User: A tyrosine sits on a strand of this target, beside an isoleucine, at the site an antibody Fv is modelled to cover. The target is a Ruminococcus sp. xylan 1,4-beta-xylosidase, possibly just one domain.

Target sequence: MSRDDRFVRIYTQGDTLSQASTHHVEIWVDRVTGVNYIYCSEMGSSGGMTPLIGKDGRIVIMTPEELEEI

Starting antibody: VH: QVQLVQSGGGVVQPRRSLRLSCAASGFTLSDYWMHWVRQAPGKGLEWVAVINNEEGTTYYADSVKGRFTVSRDNSKNTLYLQMNSLRAEDTSVYYCARELHLEVGDYIFPLGMFTWGQGTLVTVSS VL: QPVLTQPPSASGSPGQRVTISCSGSSSNIGRFNVNWYQQLPGTAPKLLIYSNDNRRSGVPDRFSGSKSGTSASLAISGLQSEDEAVYYCAALDDDPEVRMVFGGGTKLTVL

This is the structural model for those sequences.
Amino acid sequence: MSRDDRFVRIYTQGDTLSQASTHHVEIWVDRVTGVNYIYCSEMGSSGGMTPLIGKDGRIVIMTPEELEEI
Amino acid sequence: QVQLVQSGGGVVQPRRSLRLSCAASGFTLSDYWMHWVRQAPGKGLEWVAVINNEEGTTYYADSVKGRFTVSRDNSKNTLYLQMNSLRAEDTSVYYCARELHLEVGDYIFPLGMFTWGQGTLVTVSS
Amino acid sequence: QPVLTQPPSASGSPGQRVTISCSGSSSNIGRFNVNWYQQLPGTAPKLLIYSNDNRRSGVPDRFSGSKSGTSASLAISGLQSEDEAVYYCAALDDDPEVRMVFGGGTKLTVL
């Protein structure tokens, strides 16, 4: 994944070698806004993505400082 | 410029106490999970303890439970490790580290320890 | 007796590819993501790979991570002399309680 990309995957649940063939959960971040998204897919062919909602009911947003670390 | 600057190490006799400090700058310490990790001379890394964000709940490795206490002082933005009843096997370089995480409901998704202090040597010797 | 098992050493020549294994169990790597740390002599550990296969900002793309089942692997291609270091895998382990565990470390020598 290129460091130039606006959207960057920062979390994966599941085996990396089987990403295309199994249940797959990822968390992505928009490097411009800091907004986190959760992406879920099955069998490598289709999935859905929504903003990640924290326990306070608000969208999870990384700070600029955190974005420079990942 | 996030930074962790450690102090408080030294040579100490067995059964004595020592307190390590880890001063944070560039971020609010209580927003993050903060870890202590140690490394005995010539050996690998050993996780020691963590204090979580906000509530300040602490967890310890079995090897230090009951003897070590993690705390923080939010007004000084400083993390502490109080080490009591020290033993020769506690001789190590002690690192503090900041973990980045994602919080979803009651679940914590840790990403890893992205910022480390420089390390502080503690030698427990007669 | 580290909870996560790594070979104690690995070696390769400049330009070659080396892999470092990390073997765990269902209570750690089988449930939780794996991180990899590099420790150069006399320095603090540095996070290289997080969430199994994500390179931290500033880490060259010749470093890659993977995970399958209860095992993980760090691969270093295009090996360079500055890669000579000790490499640690790490993960959470929840047996009996959630804690962080490290592998024993692998000393990589570049010949």
């Amino acid at each position: 994944m290129s460091r130039d990309d606006r959207f960057v995957r920062i979390y994966t649940q599941g085996d990396t070698l089987s990403q295309a063939s199994t249940h797959h959960v990822e968390i992505w971040v928009d490097r411009v806004t800091g907004v986190n998204y959760i992406y879920c897919s099955e069998m490598g062919s289709s999935g859905g993505m929504t903003p990640l909602i924290g326990k306070d009911g608000r969208i999870v947003i990384m700070t600029p400082e955190e974005l420079e670390e990942i | 410029q996030v930074q962790l600057v450690q102090s408080g190490g030294g040579v100490v006799q067995p059964r004595r106490s020592l307190r390590l400090s880890c001063a944070a700058s560039g971020f609010t310490l209580s927003d993050y999970w903060m870890h202590w990790v140690r490394q005995a001379p010539g050996k690998g890394l050993e996780w020691v303890a963590v204090i979580n964000n906000e509530e300040g709940t602490t967890y310890y490795a079995d090897s230090v439970k009951g003897r070590f206490t993690v705390s923080r002082d939010n007004s000084k933005n400083t993390l502490y490790l109080q080490m009591n009843s020290l033993r020769a096997e506690d001789t190590s370089v002690y690192y503090c580290a900041r973990e980045l995480h994602l919080e979803v409901g009651d679940y914590i998704f840790p990403l890893g320890m992205f910022t480390w202090g420089q390390g502080t040597l503690v030698t427990v010797s007669s | 007796q580290p909870v996560l098992t790594q070979p104690p050493s690995a070696s390769g020549s400049p330009g070659q590819r080396v892999t470092i294994s990390c073997s765990g169990s269902s209570s750690n790597i089988g449930r939780f993501n794996v991180n990899w740390y590099q420790q150069l002599p006399g320095t603090a550990p540095k996070l290289l790979i997080y969430s199994n296969d994500n390179r931290r900002s500033g880490v060259p793309d010749r470093f890659s991570g993977s995970k399958s089942g209860t095992s993980a692997s760090l691969a270093i291609s295009g090996l360079q002399s500055e890669d000579e270091a000790v490499y640690y895998c790490a993960a959470l382990d929840d047996d009996p309680e959630v804690r962080m565990v490290f592998g024993g470390g692998t000393k990589l020598t570049v010949l």

How do they meet?

Expert: The structures and the verdicts on binding are all computed, not measured. Numbering runs sequentially along each chain, and antibody residues are marked heavy-chain or light-chain. Heavy-chain CDR3 and light-chain CDR2 make many of the contacts, reaching the target's strand around Tyr11 and its acidic helix, which holds Glu65, Glu66 and Glu69.

User: What happens with heavy-chain phenylalanine 109 to valine and light-chain aspartate 53 to tyrosine?

Expert: The phenylalanine rests against target Tyr11, while the aspartate pairs with Arg9 and touches Thr16. Predicted binding is about unchanged, so the starting design stays. Valine still reaches Tyr11, and the new tyrosine hydrogen-bonds to the Thr16 backbone, perhaps offsetting the lost salt bridge.

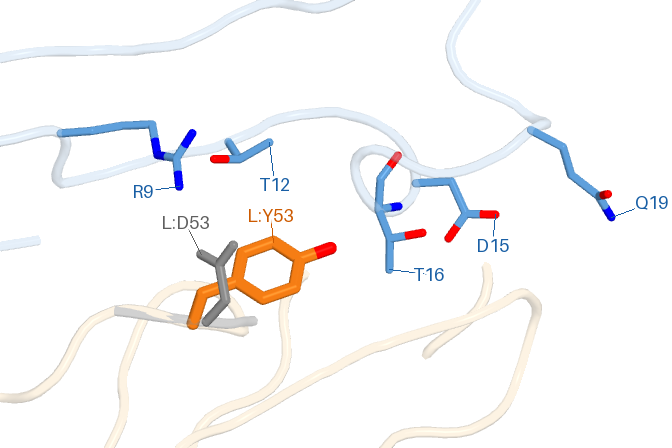
Light-chain aspartate 53 to tyrosine near Arg9 and Thr16, with the old side chain gray, the new one orange and target residues blue. In every panel, a dashed line is a polar contact in that particular model; the text goes by what most predictions agree on, which may be fewer bonds.

User: And heavy-chain tyrosine 32 to glycine with light-chain serine 51 to arginine?

Expert: The tyrosine packs against and hydrogen-bonds to target Glu66; the serine bonds to the Ile10 backbone. This design is a far poorer predicted binder, with no reliable placement on the target. Losing the ring or crowding the strand with arginine could each be responsible.

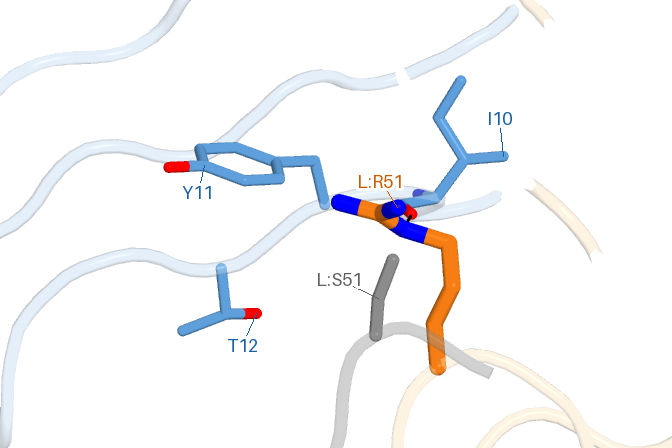
Light-chain serine 51 to arginine beside target Ile10, Tyr11 and Thr12.

User: What about heavy-chain leucine 102 to valine and proline 110 to phenylalanine?

Expert: Within CDR3, the leucine lies against target Ile10 and Ile27, and the proline makes no lasting contact. The pair is predicted to bind more tightly and becomes the best design so far. Valine keeps Ile27, phenylalanine grazes Tyr11, and light-chain Asn33 gains packing against Tyr11. The loop may settle better, though neither substitution can be credited alone.

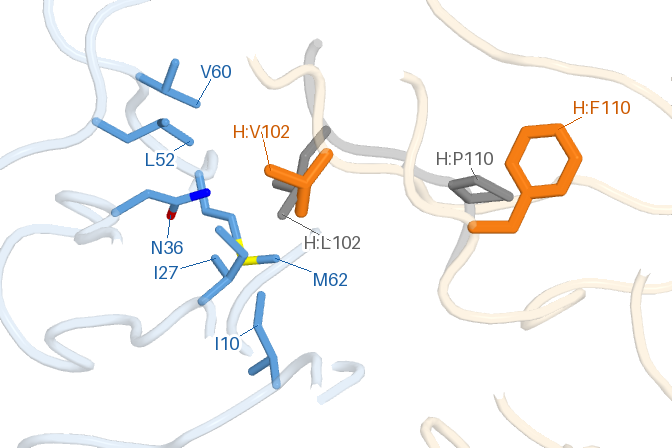
Heavy-chain leucine 102 to valine and proline 110 to phenylalanine, with target Ile10, Ile27 and Leu52.

User: From there, light-chain arginine 31 to serine and asparagine 54 to threonine?

Expert: The arginine has no stable target contact, and the asparagine now hydrogen-bonds to the target's Arg9 backbone. Predicted affinity holds level, and neither substitution is kept. Threonine makes the same bond and serine stays clear, which probably explains it.

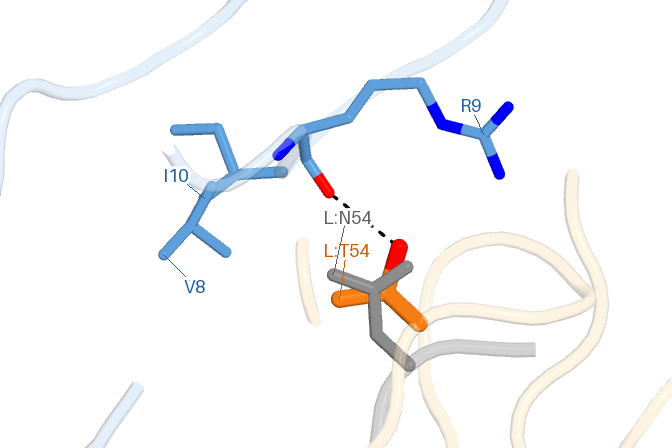
Light-chain asparagine 54 to threonine beside target Val8, Arg9 and Ile10.

User: How about heavy-chain glutamate 103 to aspartate with light-chain asparagine 54 to phenylalanine?

Expert: The glutamate brushes target Leu52, Lys55 and Val60; the asparagine has its Arg9 backbone bond. The result is a predicted loss. Phenylalanine trades that bond for packing on Met1, Arg9 and Ile10, while aspartate remains at the margin. Either the trade or the shorter acid may be costly.

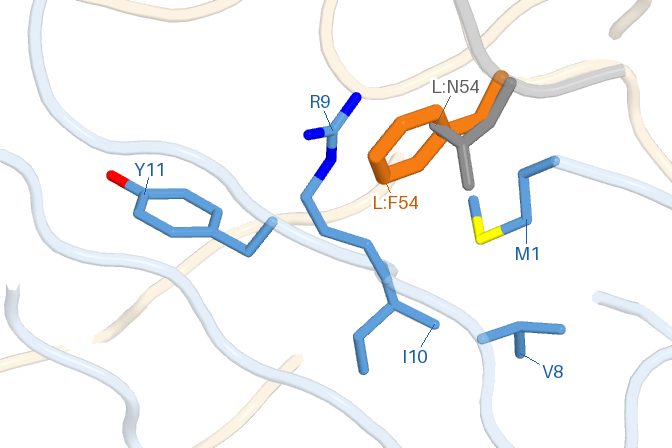
Light-chain asparagine 54 to phenylalanine among target Met1, Arg9 and Ile10.

User: And heavy-chain glycine 105 to arginine with light-chain asparagine 54 to tryptophan?

Expert: The glycine just reaches target Lys55, and the asparagine bonds to Arg9 as before. These substitutions are expected to enhance affinity, and both join the best design so far. Tryptophan spreads over Val8, Arg9 and Trp28, while heavy-chain Glu103 gains packing on Lys55. The broad ring plausibly helps, but the arginine, despite only skimming Lys55, could be reshaping its loop.

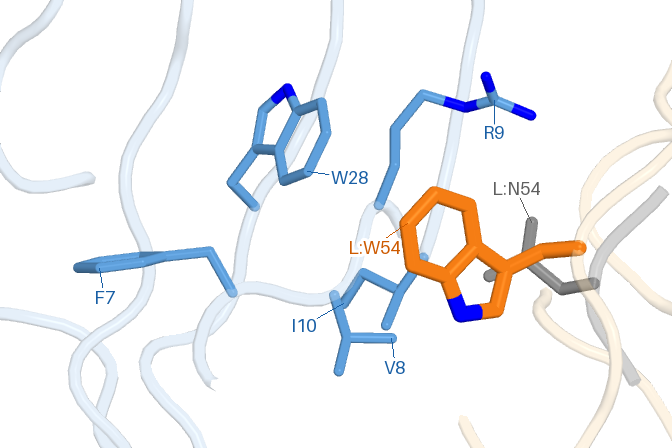
Light-chain asparagine 54 to tryptophan with target Val8, Arg9 and Trp28.

User: What follows from heavy-chain arginine 98 to tyrosine and arginine 105 to serine?

Expert: The former makes a salt bridge with target Glu65; the latter hardly meets Lys55. The design is predicted to bind much more weakly. Serine stays marginal, tyrosine merely brushes Glu69, and heavy-chain Val2 loses Glu65. Giving up a positive charge against an acidic helix is a likely cost.

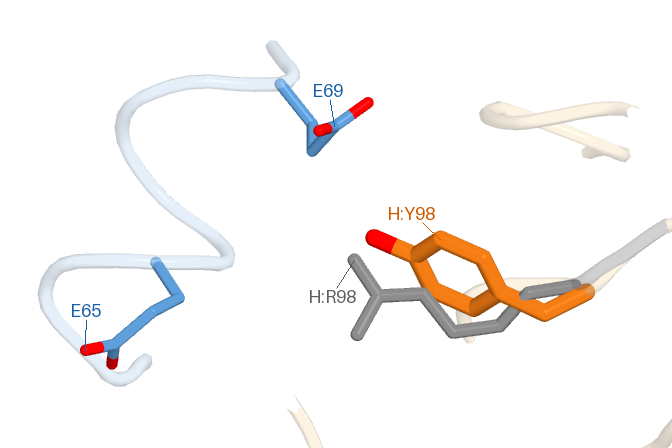
Heavy-chain arginine 98 to tyrosine near target Glu65 and Glu69.

User: Heavy-chain phenylalanine 114 to isoleucine, with light-chain arginine 55 to valine?

Expert: The phenylalanine covers target Glu69 and Ile70, and the arginine lightly touches Ile70. A large predicted loss follows. Isoleucine keeps only Glu69 and valine has no lasting contact, so the target's last residue may be left too loosely held.

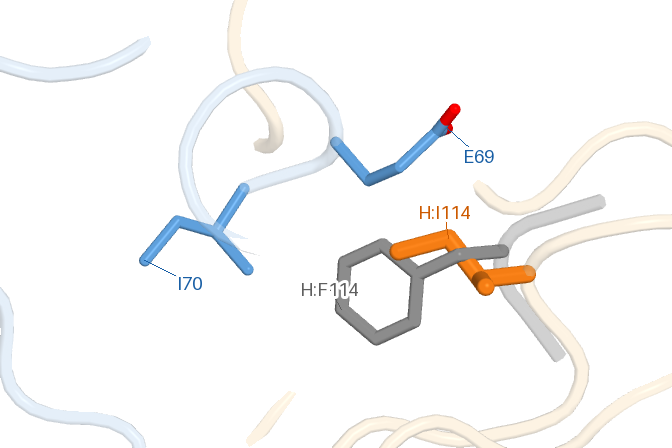
Heavy-chain phenylalanine 114 to isoleucine beside target Glu69 and Ile70.

User: What of heavy-chain phenylalanine 110 to valine and light-chain asparagine 33 to glycine?

Expert: The phenylalanine grazes target Tyr11; the asparagine, in CDR1, packs against it and bonds to the Thr12 backbone. Together the substitutions are expected to reduce affinity sharply. Neither smaller residue keeps a steady contact, suggesting that Tyr11 loses useful cover.

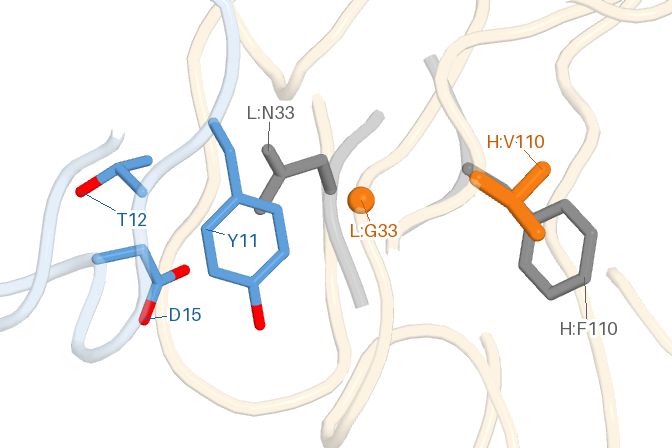
Light-chain asparagine 33 to glycine and heavy-chain phenylalanine 110 to valine, near target Tyr11 and Thr12.

User: Suppose heavy-chain arginine 98 to tyrosine comes with light-chain serine 57 to lysine?

Expert: The arginine pairs with target Glu65, and the serine bonds to Ile70, backbone to backbone. This is a poorer predicted binder. Lysine preserves the backbone bond, but the salt bridge disappears again. Both designs with heavy-chain Tyr98 fall back, which points toward that shared substitution.

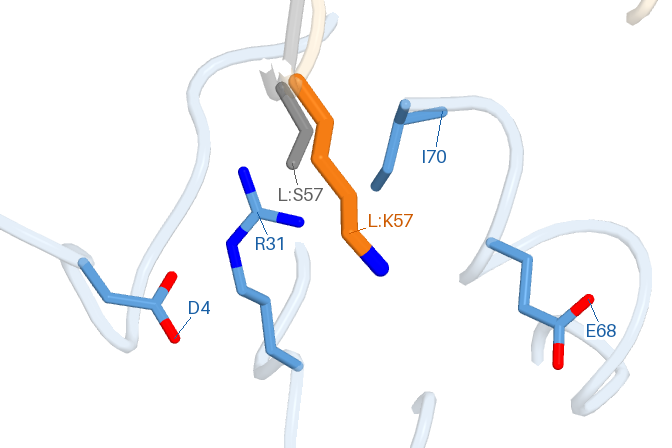
Light-chain serine 57 to lysine near target Glu68 and Ile70.

User: And heavy-chain valine 102 to leucine with light-chain asparagine 52 to aspartate?

Expert: The valine sits loosely among target Ile10, Asn36, Leu52 and Val60, and the asparagine brushes Thr12. Binding is predicted to be far weaker. Leucine packs against Ile10, Ile27 and Asn36, and aspartate against Thr12, yet light-chain Ser51 loses bonds to Arg9. The closer packing may disturb the fit along the strand.

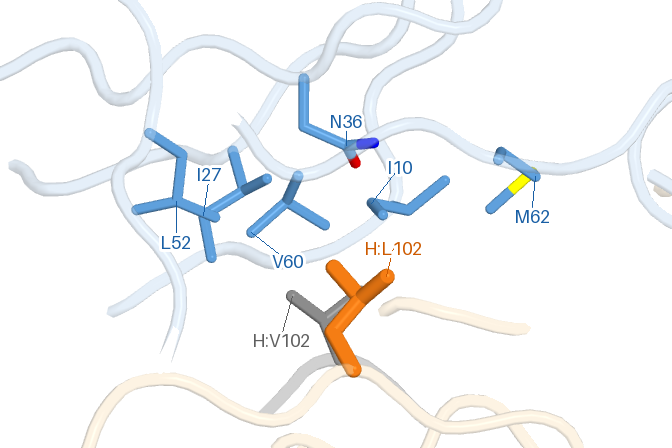
Heavy-chain valine 102 to leucine among target Ile10, Ile27 and Asn36.

User: What about heavy-chain glutamate 103 to aspartate and phenylalanine 109 to valine?

Expert: The glutamate now holds target Lys55 through packing, a salt bridge and a backbone bond; the phenylalanine spans Tyr11 and Ile27. The predicted loss is large. Aspartate keeps the salt bridge but drops the backbone bond, and valine misses Ile27. Reach seems to matter here, although this valine was tolerated in an earlier design.

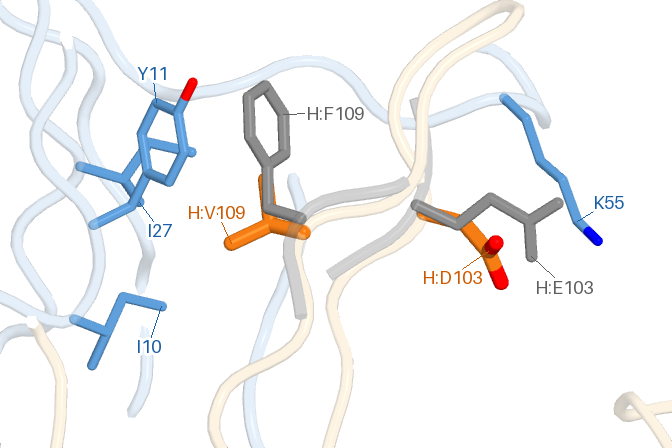
Heavy-chain glutamate 103 to aspartate and phenylalanine 109 to valine, with target Tyr11, Ile27 and Lys55.

User: Light-chain asparagine 52 to aspartate, together with aspartate 53 to glutamate?

Expert: The asparagine lightly meets target Thr12, and the aspartate pairs with Arg9. The design is predicted to bind more weakly. The new aspartate packs on Thr12, and glutamate keeps the salt bridge while adding packing, so contacts don't explain the decline. Placing two acids side by side might be unfavorable.

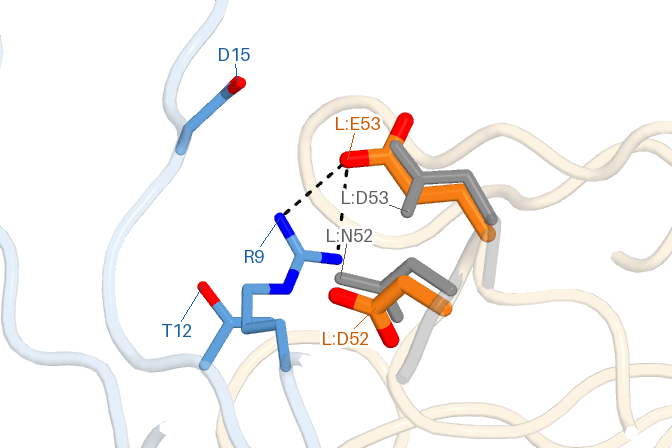
Light-chain aspartate 53 to glutamate and asparagine 52 to aspartate, near target Arg9, Thr12 and Asp15.

User: How does heavy-chain leucine 111 to arginine fare with light-chain serine 51 to glycine?

Expert: The leucine lies against target Ile10 and Tyr11; the serine packs on Ile10 and bonds to Arg9's backbone and side chain. This makes a much poorer predicted binder. Arginine reaches Ile10, Met62 and Asn36 but leaves Tyr11, and glycine loses the Arg9 bonds. Both a charge among hydrophobic residues and the missing hydroxyl could hurt.

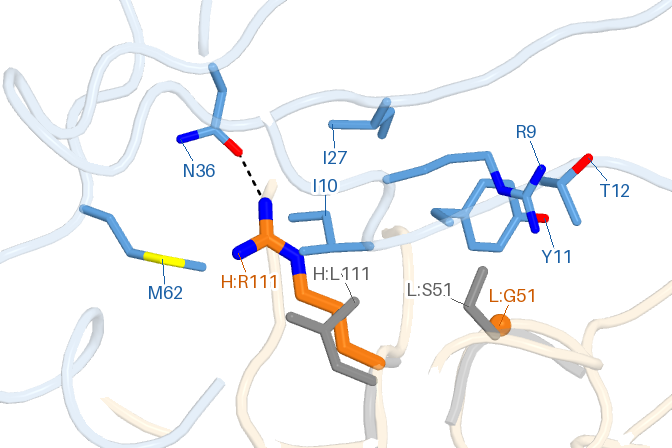
Light-chain serine 51 to glycine and heavy-chain leucine 111 to arginine, with target Arg9, Ile10, Asn36 and Met62.

User: And light-chain asparagine 33 to valine with tryptophan 54 to threonine?

Expert: The asparagine contacts target Tyr11 and the Thr12 backbone, while the tryptophan covers Val8, Arg9 and Trp28. There is no clear predicted gain or loss, so the best design so far stands. Valine retains Tyr11 and threonine bonds to the Arg9 backbone. Light-chain Ser51 shifts its bonding from Arg9 to Thr12, and light-chain Lys67 bonds to Thr16, which may compensate for the missing ring.

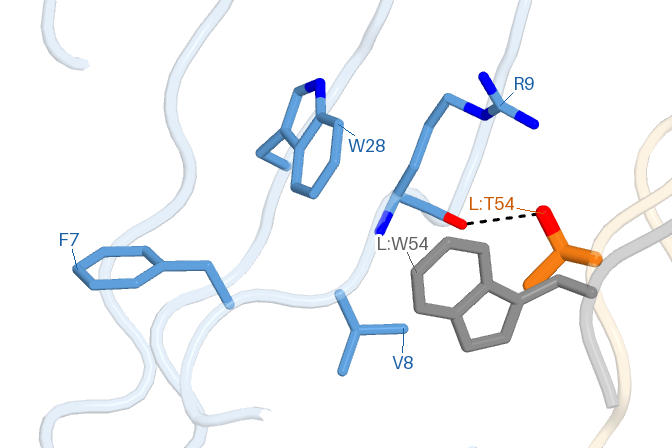
Light-chain tryptophan 54 to threonine near target Val8, Arg9 and Trp28.

User: What about heavy-chain tyrosine 107 to phenylalanine and light-chain serine 51 to phenylalanine?

Expert: The tyrosine skims target Tyr11 and Gln13; the serine nestles against Arg9 and Ile10. Affinity is expected to drop steeply, and no dependable complex emerges. A ring probably cannot fit where the serine meets the strand.

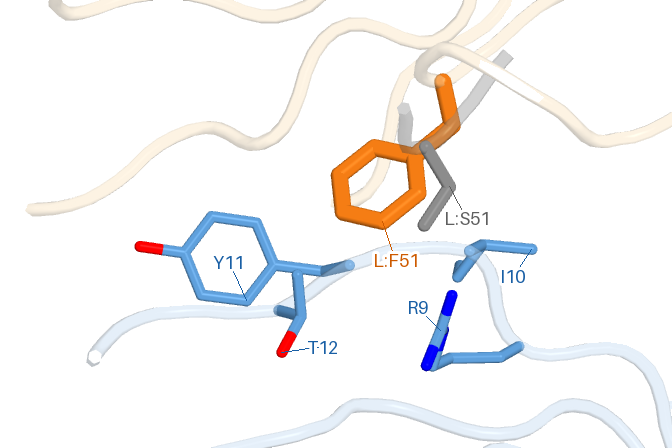
Light-chain serine 51 to phenylalanine beside target Arg9, Ile10 and Tyr11.

User: And light-chain serine 51 to phenylalanine with heavy-chain valine 104 to aspartate?

Expert: The serine has those same contacts, and the valine leans on target Leu52. Again the predicted loss is large and the placement uncertain. An acid suits a leucine neighbor poorly, but the shared phenylalanine may be enough to explain this.

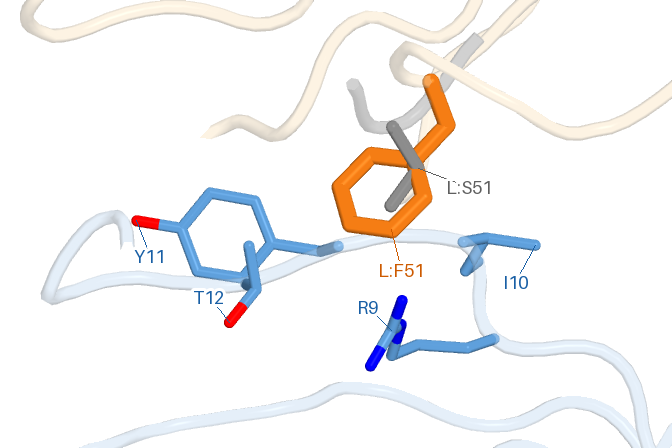
Light-chain serine 51 to phenylalanine, with target Arg9 through Thr12.

User: What happens with heavy-chain phenylalanine 109 to leucine and light-chain aspartate 53 to tyrosine?

Expert: The phenylalanine packs against target Tyr11 and Ile27, and the aspartate pairs with Arg9. This design is predicted to bind far more weakly. Leucine keeps both partners, but tyrosine loses the salt bridge and only grazes Thr12. Unlike in the earlier design, it finds no Thr16 bond, which may leave the loss uncompensated.

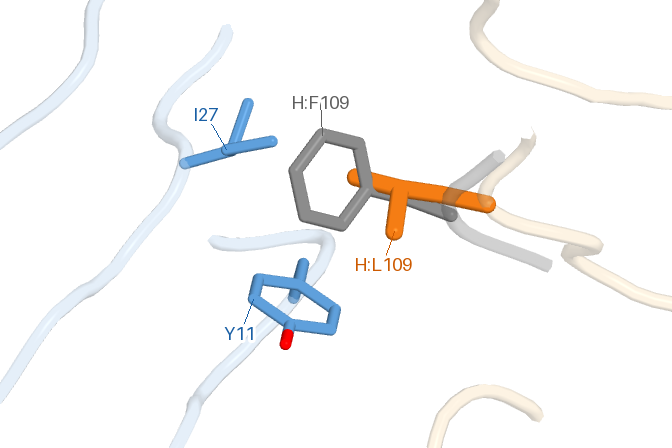
Heavy-chain phenylalanine 109 to leucine beside target Tyr11 and Ile27.

User: Which design comes out best overall?

Expert: The one combining heavy-chain leucine 102 to valine, glycine 105 to arginine and proline 110 to phenylalanine with light-chain asparagine 54 to tryptophan. It is a far better predicted binder than the start, with a moderately confident interface.

Its sequence: VH: QVQLVQSGGGVVQPRRSLRLSCAASGFTLSDYWMHWVRQAPGKGLEWVAVINNEEGTTYYADSVKGRFTVSRDNSKNTLYLQMNSLRAEDTSVYYCARELHVEVRDYIFFLGMFTWGQGTLVTVSS VL: QPVLTQPPSASGSPGQRVTISCSGSSSNIGRFNVNWYQQLPGTAPKLLIYSNDWRRSGVPDRFSGSKSGTSASLAISGLQSEDEAVYYCAALDDDPEVRMVFGGGTKLTVL

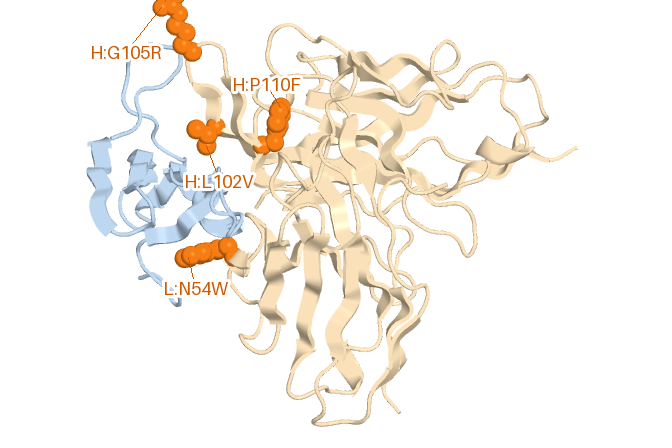
The whole final complex, with the target pale blue, the antibody pale orange and side chains that differ from the start as orange spheres.

User: So what does this target want from a binder?

Expert: Substitutions came in pairs, so individual preferences are inferences. Along the target's Arg9 to Thr12 strand, the predictions favor a small hydrogen-bonding serine at light-chain 51, asparagine at 52 and aspartate at 53. Light-chain 54 accommodates tryptophan or threonine.

Around Ile10, Tyr11 and Ile27, they favor hydrophobic cover from heavy-chain Phe109, Phe110 and Leu111, a compact heavy-chain Val102, and asparagine or valine at light-chain 33. Target Lys55 suits the reach of heavy-chain Glu103. At the helix and chain end, they favor heavy-chain Arg98 against Glu65, Tyr32 against Glu66, and Phe114 over Glu69 and Ile70.

They disfavor bulk or glycine at light-chain 51, an acid at light-chain 52, new charges against the hydrophobic patch, and stripping away the side chains that hold Tyr11 or the acidic helix.